Nanobody variants against ribosomal protein uS7

The target was uS7, a protein of the small ribosomal subunit, from Candidatus Berkelbacteria. The site was a largely helical surface, rich in charged side chains, and the binder was a 119-residue nanobody (VHH). All structures and binding outcomes described here came from prediction, and none was measured.

Target sequence: MRGRSSFKKPHFTLEPKYQDPMLSKLVNKVMIGGKKETAQTIVYAALEKLAAERKVEVPFLLREIVEKASPILEVRSRRVGGANYQVPMEVRPARKVILVMRWLLAAARAVKGKPMADALYNEMKNILDSTGAVMKKREDLHKMAEANRAFAHFARY

Starting binder: QVQLVESGGGLVQAGGSLRLSCAASGIISGNRVIGWYRQAPGKERELVAGIALQLDFTYYADSVKGRFTISRDNAKNTVYLQMNSLKPEDTAVYYCAARNFGVKWSDYWGQGTQVTVSS

Backbone model:
Amino acid sequence: MRGRSSFKKPHFTLEPKYQDPMLSKLVNKVMIGGKKETAQTIVYAALEKLAAERKVEVPFLLREIVEKASPILEVRSRRVGGANYQVPMEVRPARKVILVMRWLLAAARAVKGKPMADALYNEMKNILDSTGAVMKKREDLHKMAEANRAFAHFARY
Amino acid sequence: QVQLVESGGGLVQAGGSLRLSCAASGIISGNRVIGWYRQAPGKERELVAGIALQLDFTYYADSVKGRFTISRDNAKNTVYLQMNSLKPEDTAVYYCAARNFGVKWSDYWGQGTQVTVSS
């Protein structure tokens, strides 16, 4: 969580319907040109439709999506003894959220000819069904980590 | 292979309490969502409480908010459902389910434990 006592907390305003920090991050990622209410409408439409289908409250559904799409491992370049290696590393929880939201938005925005709410809904549904671009990205990341497992001991540096 | 073993069900009078346990055999790593579901006769299975372990988030259905509490003991690989102020409407078979999102995706379900609340 960002700093708690440095400045007014109201500048980090939670979305009004669920008062949920993770939903608020997703709204901010969807937002274009400062149009927060439009982004809220898009996010609520997508998540509420899926939540009704799955008979789950929106805040918990979002956590299921993020947990399922989260990578366990990634590779990062590390310099050891003057050489660069692709080193498999565990992904920390905060970075898991960042990666999933980045992949989710990229996948939804790549869809042509559909409203953003429909594209976002479809990609989140795909995640829950273990298919689609986000889950493919996760799989590719893990394949790269496996291909470089010989360098895993360098992660301790 | 992870197996889930539920315990703690039984017969209790209205207003009473029960604590359900869901013990996981084997080591579970990676992303995990654990839920308690219930199914009353003639009804669909419904999620009553859940926990997203890495995101540290708990969920409760409106019908059980304030009465049920989900918790965990990572040392024992066990998730608990404390059920207080039980009502006859809580009568159901309660199931524990774990969604393990490691490199390979897998779902595990327990066998279910009967909770009966008499009036």

Residues were numbered sequentially along each chain, with no antibody numbering scheme. In the starting model, all three binder CDRs met the target around E67. The target's F60, R63 and E64 lay on the same helix, and its I72, K96 and R138 also made contact. Each variant was built on, and compared with, the best design so far, called the incumbent.

Variant 1. F101A removed an aromatic ring from the binder's CDR3. F101 had packed against target E67 and K68, with its backbone hydrogen-bonded to target R138. Introducing F101A greatly decreased predicted affinity, and the starting design remained the incumbent. The variant could not be placed reliably on the target. A methyl group probably could not replace the ring's coverage of the aliphatic parts of those charged side chains.

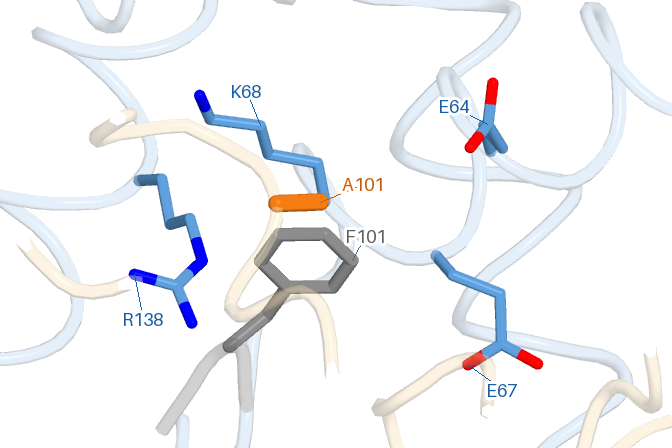
F101A laid onto the earlier pose near target E64, E67, K68 and R138, with the old side chain gray, the new one orange and target residues blue. Throughout, dashed lines are the polar contacts of just the one model drawn; the discussion ignores those that don't recur across predictions.

Variant 2. G102D added an acid in CDR3, where the glycine's backbone had hydrogen-bonded to target R138. The prediction flagged an affinity loss, and the substitution was dropped. No dependable pose emerged. Aspartate could in principle pair with arginine, but any such benefit may have been outweighed by losing glycine's small size or backbone freedom.

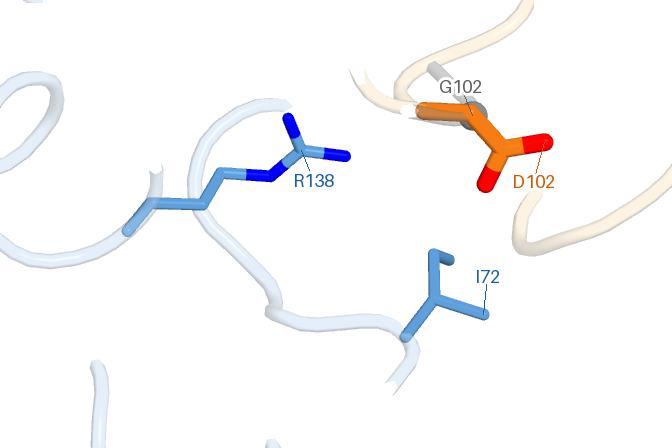
G102D laid onto the earlier pose, with target I72 and R138.

Variant 3. G102Y put a large aromatic residue at the same binder position, whose backbone had bonded to target R138. It pushed predicted binding sharply downward and was discarded. The binding mode was again uncertain. With both a small acid and a bulky neutral ring disfavored, charge alone seemed an unlikely explanation.

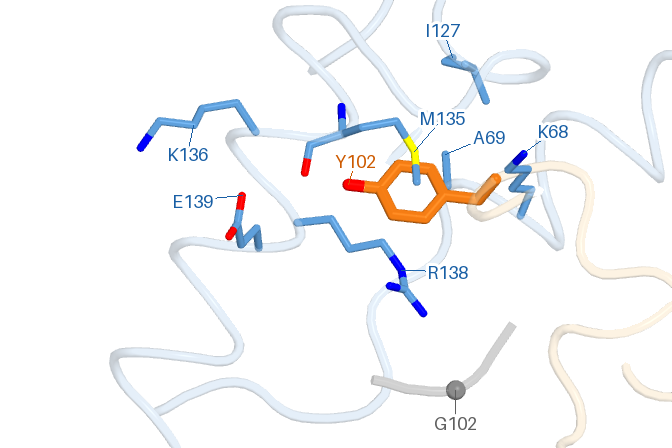
G102Y laid onto the earlier pose, with target residues including K68, M135, R138 and E139.

Variant 4. G102R gave that glycine, the backbone partner of target R138, a long positive side chain. It likely made the binder far looser than the incumbent, according to the model, and was set aside. The complex had no well-defined arrangement. Repulsion from target K68 and R138 may have added to a more general cost of replacing glycine.

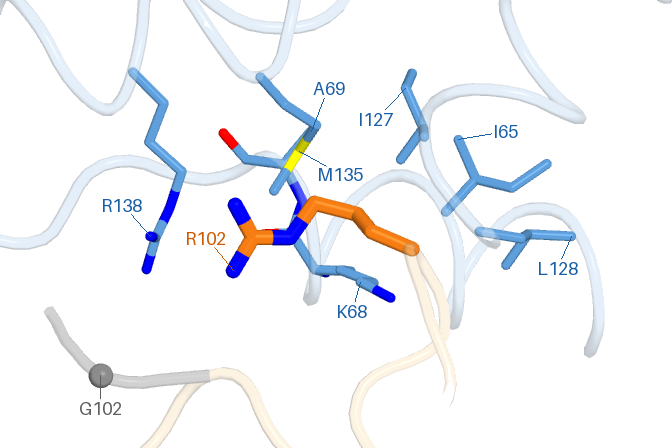
G102R laid onto the earlier pose, with target residues including K68, L128, M135 and R138.

Variant 5. L55R placed a charge in the binder's CDR2. L55 had nestled against target M22, R63, V66 and E67 and made a backbone hydrogen bond to E67. Introducing arginine greatly lowered predicted affinity, so leucine stayed. No trustworthy pose was found. A partly hydrophobic patch already bordered by target R63 was plausibly a poor place to bury another positive charge.

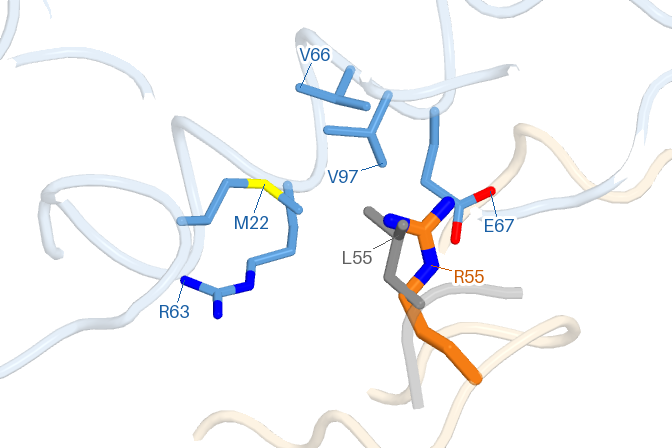
L55R laid onto the earlier pose, with target M22, R63, V66, E67 and V97.

Variant 6. G50F added a ring to a CDR2 glycine that had only grazed target F60. The model flagged an affinity loss, and the incumbent stood. The variant's placement was too uncertain to assign contacts. Two aromatic rings can pack well together, but there may have been no room for this one among the binder residues already surrounding target F60.

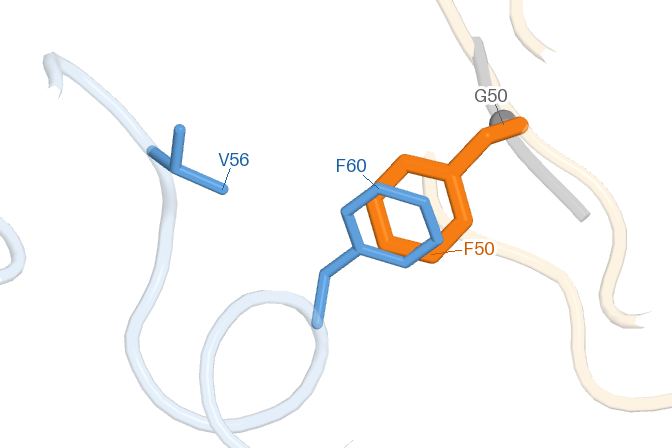
G50F laid onto the earlier pose, with target V56 and F60.

Variant 7. G102Q placed a neutral polar side chain on the CDR3 glycine bonded to target R138. Basically, predicted binding fell steeply, and glycine was retained. This variant also lacked a reliable pose. Acidic, aromatic, basic and neutral polar replacements had all fared worse, suggesting that the loop needed glycine's compactness or its access to unusual backbone angles.

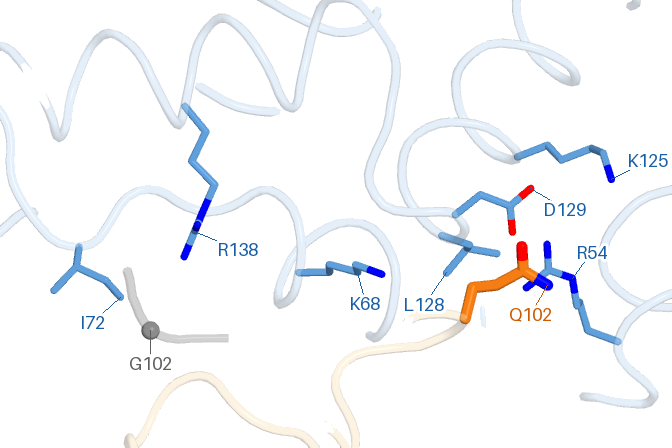
G102Q laid onto the earlier pose, with target residues including K68, L128, D129 and R138.

Variant 8. L53M exchanged a branched CDR2 side chain for a flexible, unbranched one. L53 had made only marginal contact with target E67. The substitution likely made the binder tighter in the prediction, and this variant became the incumbent. M53 touched E67 just as lightly, so the contacts did not explain the gain. An effect on the loop's own packing was one possibility.

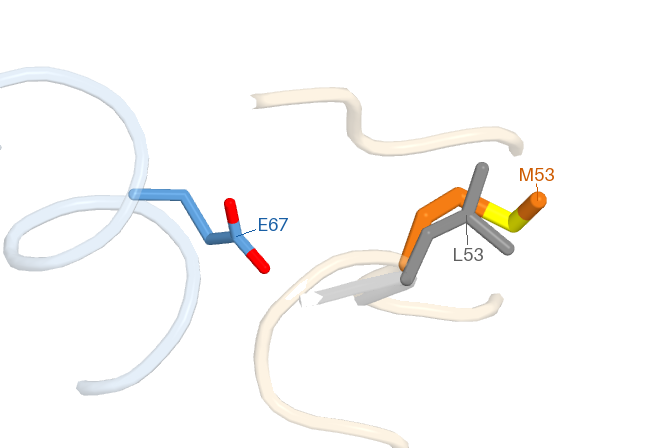
L53M, with target E67.

Variant 9. A52L, made on the new L53M background, enlarged a CDR2 residue that had packed against target R63 and E67. Introducing it cut predicted affinity heavily, and it was not kept. The model did not settle on a convincing pose. Alanine already reached the target helix, so a longer side chain probably crowded it.

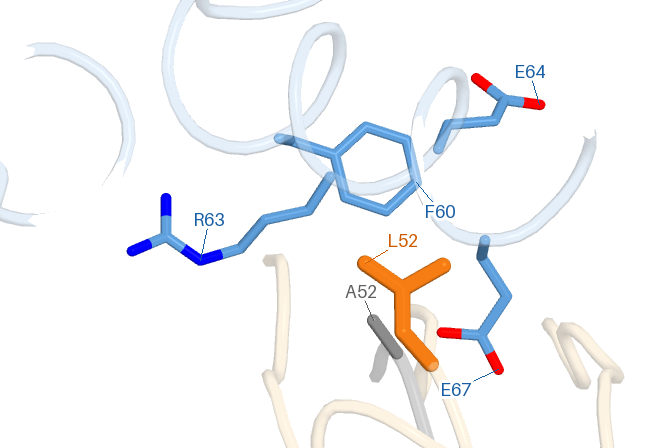
A52L, with target F60, R63, E64 and E67.

Variant 10. A52I replaced the same alanine, lying against target R63 and E67, with a β-branched residue. The prediction flagged a large affinity loss, and alanine stayed. I52 kept both packing contacts and added target F60, but binder Q54 and L55 lost their backbone hydrogen bonds to target E67. The added bulk seemed to prop CDR2 away from the helix, a reading that also fitted A52L. Extra packing was apparently a poor trade for those bonds.

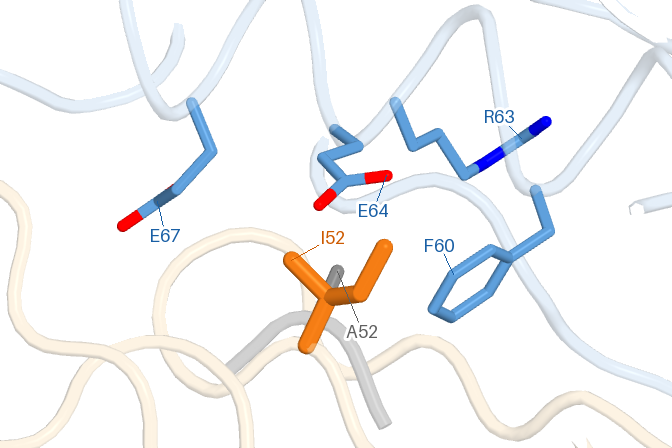
A52I, with target F60, R63, E64 and E67.

Variant 11. G50M put a flexible hydrophobic chain on the binder glycine that had skimmed target F60. It drove predicted binding far downward and was dropped. No clear binding mode was obtained. Since phenylalanine had also been disfavored, limited space seemed a likelier cause than the shape of either side chain.

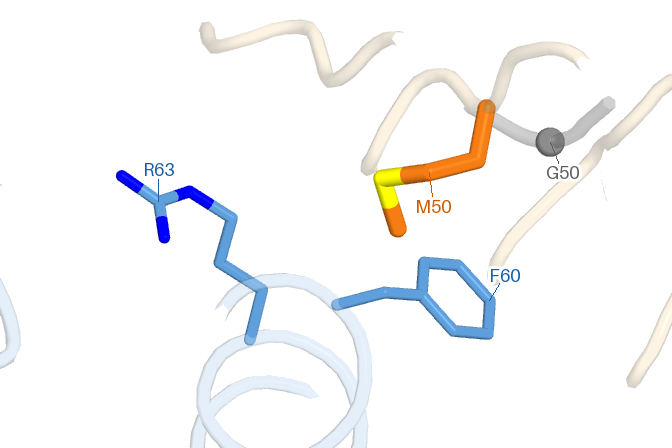
G50M, with target F60 and R63.

Variant 12. F101I swapped the CDR3 ring for a branched aliphatic group. F101 had rested on target E67 and K68 and bonded through its backbone to target R138. The modelled binder was likely looser than the incumbent, which was retained. I101 made no stable target contact, binder G102 lost its backbone bond to target R138, and binder R99 came close to the like-charged target R54. Together with F101A, this suggested that a broad ring held CDR3 in place better than an aliphatic side chain could.

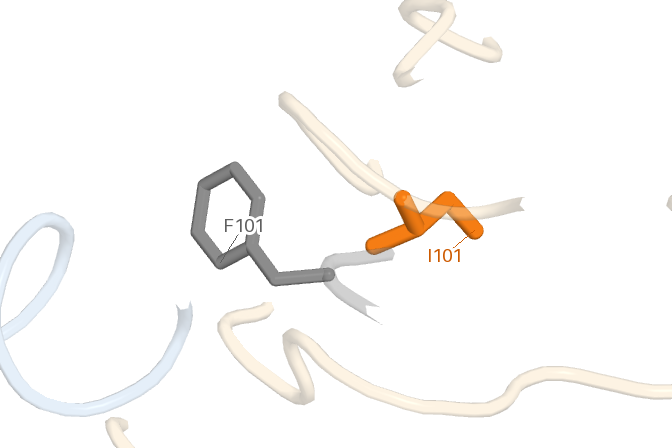
F101I with the old binder laid onto the new pose, where no target residue is close enough to be drawn.

Variant 13. N31R lengthened and charged a CDR1 residue. N31 had hydrogen-bonded to the backbone of target E67 and S70, and also to target K96. Introducing arginine severely reduced predicted affinity, so asparagine was kept. The variant could not be positioned with confidence. A short amide can both donate and accept hydrogen bonds, whereas arginine only donates and would probably have been repelled by target K96.

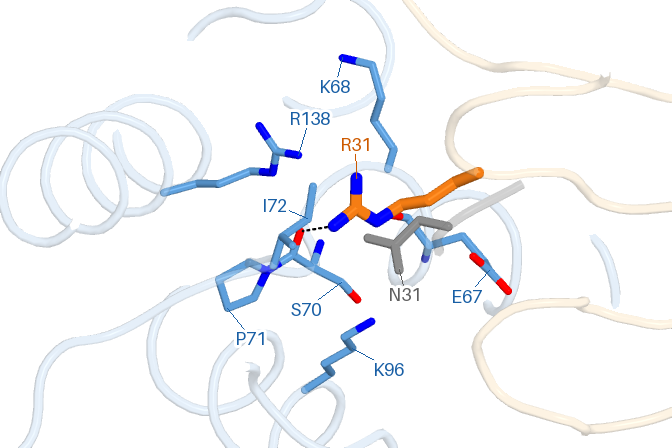
N31R, with target residues including E67, S70, K96 and R138.

Variant 14. F101Y added a hydroxyl to the binder ring that lay on target E67 and K68. The prediction flagged it as roughly neutral for affinity, and the incumbent kept F101. Y101 preserved both packing contacts and the backbone bond to target R138. This supported the inference that the ring mattered, while the hydroxyl added little.

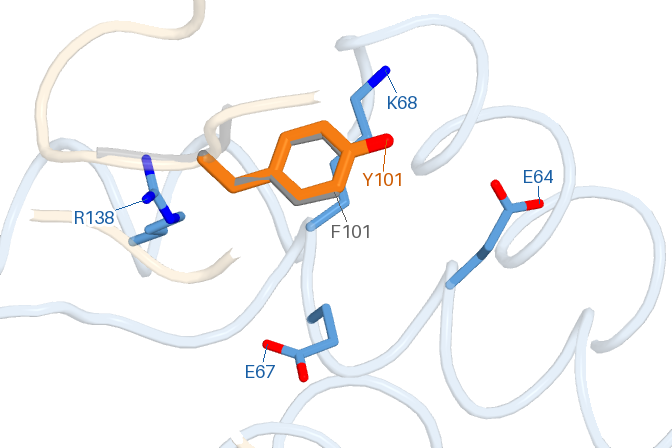
F101Y, with target E64, E67, K68 and R138.

Variant 15. Y59F removed the hydroxyl from a CDR2 residue packed against target E57 and F60. It pushed predicted binding downward, and tyrosine was retained. F59 kept the same packing partners, and binder M53 even gained a backbone hydrogen bond to target E67. These contacts did not account for the loss, although a polar ring tip may have been better suited to the neighborhood of the charged E57.

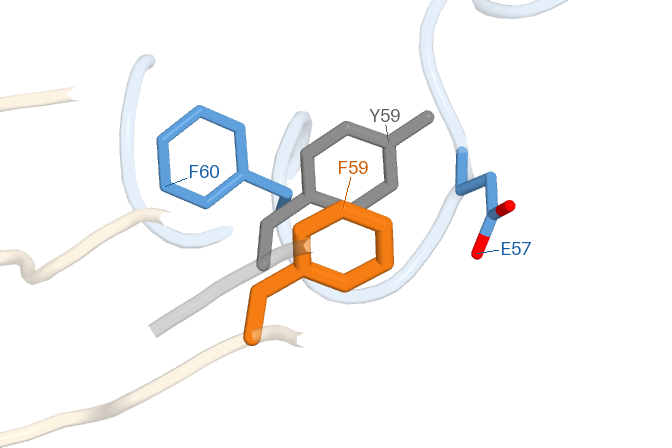
Y59F, with target E57 and F60.

Variant 16. F57Y added a hydroxyl to the CDR2 ring that had packed on target P59, F60 and R63. The binder was likely tighter by prediction, and F57Y joined L53M in the incumbent. Y57 kept all three contacts and formed a hydrogen bond to target E57. That bond plausibly explained the advantage over phenylalanine in this pose.

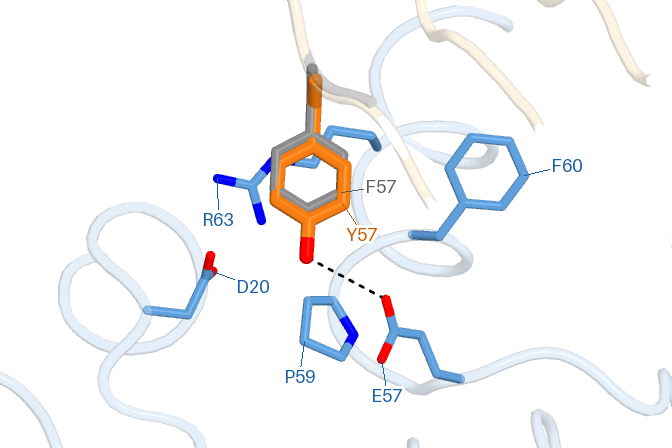
F57Y, with target D20, E57, P59, F60 and R63.

Variant 17. Y57A cut that binder side chain back to a methyl group. Y57 had bonded to target E57 and packed against target P59, F60 and R63. Introducing alanine greatly increased predicted affinity, and the variant became the incumbent. A57 only brushed target M22 and R63, and the pose shifted. Binder N31 traded its hydrogen bond to target K96 for one to target R138, binder R32 gained a backbone bond to target E67, and binder L55 gained packing on target K96. Binder A52 lost its packing on target R63, as did binder Q54 on target P93. A hydroxyl had apparently helped while a ring was present, but removing the ring may have let the whole binder settle more favorably.

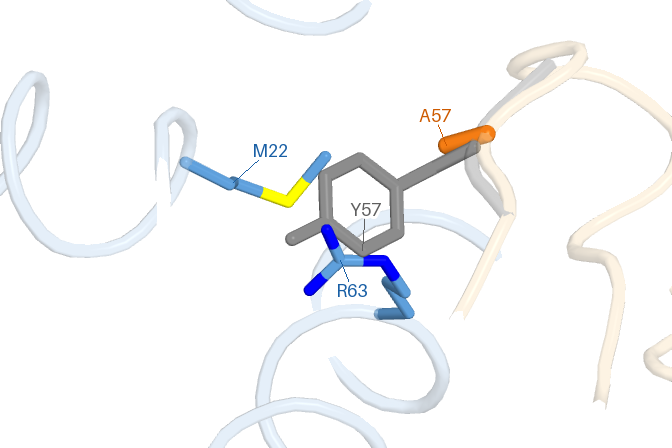
Y57A with the old binder laid onto the new pose, showing target M22 and R63.

The best design overall was variant 17, which differed from the start by L53M+F57A. It was predicted to bind far better than the starting nanobody, and its interface was modelled with confidence.

Final binder: QVQLVESGGGLVQAGGSLRLSCAASGIISGNRVIGWYRQAPGKERELVAGIAMQLDATYYADSVKGRFTISRDNAKNTVYLQMNSLKPEDTAVYYCAARNFGVKWSDYWGQGTQVTVSS

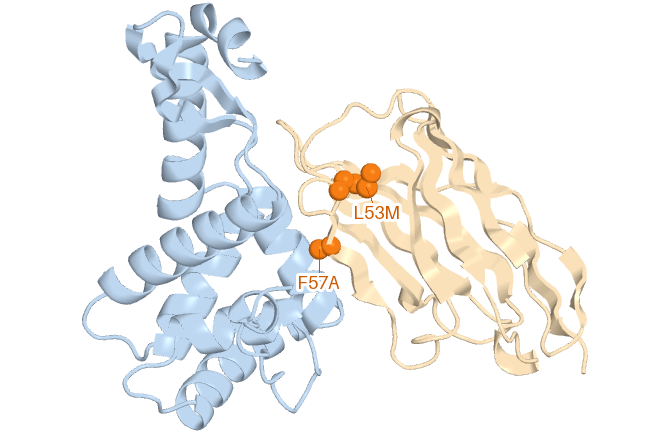
The whole final complex, with the target pale blue, the binder pale orange and the side chains that differ from the start as orange spheres.

The predictions favored a binder that closely surrounded target E67. In the final model, binder R32, M53, Q54 and L55 all made backbone hydrogen bonds to it, and binder N31 bonded to the target backbone at E67 and S70 and to R138. Binder V33, L47 and Y59 covered target F60, binder R99 formed a salt bridge with target E64, and binder Q54 and L55 engaged target K96. Of these, V33, L47, R99, R32 and Q54 were never varied, so their importance rested on contacts alone.

Among the binder positions tested, the predictions favored asparagine at 31, hydrophobic leucine at 55, tyrosine at 59 and an aromatic ring at 101 to lie across target E67 and K68. Methionine was preferred to leucine at 53, for unclear reasons. Small residues were favored at several places: glycine at 50 and 102, and alanine at 52 and 57. The changes to avoid were added bulk at 50, 52 or 102, arginine at 31 or 55, and loss of the ring at 101. Overall, the modelled site seemed to reward a close approach of the binder's loops more than additional side-chain packing.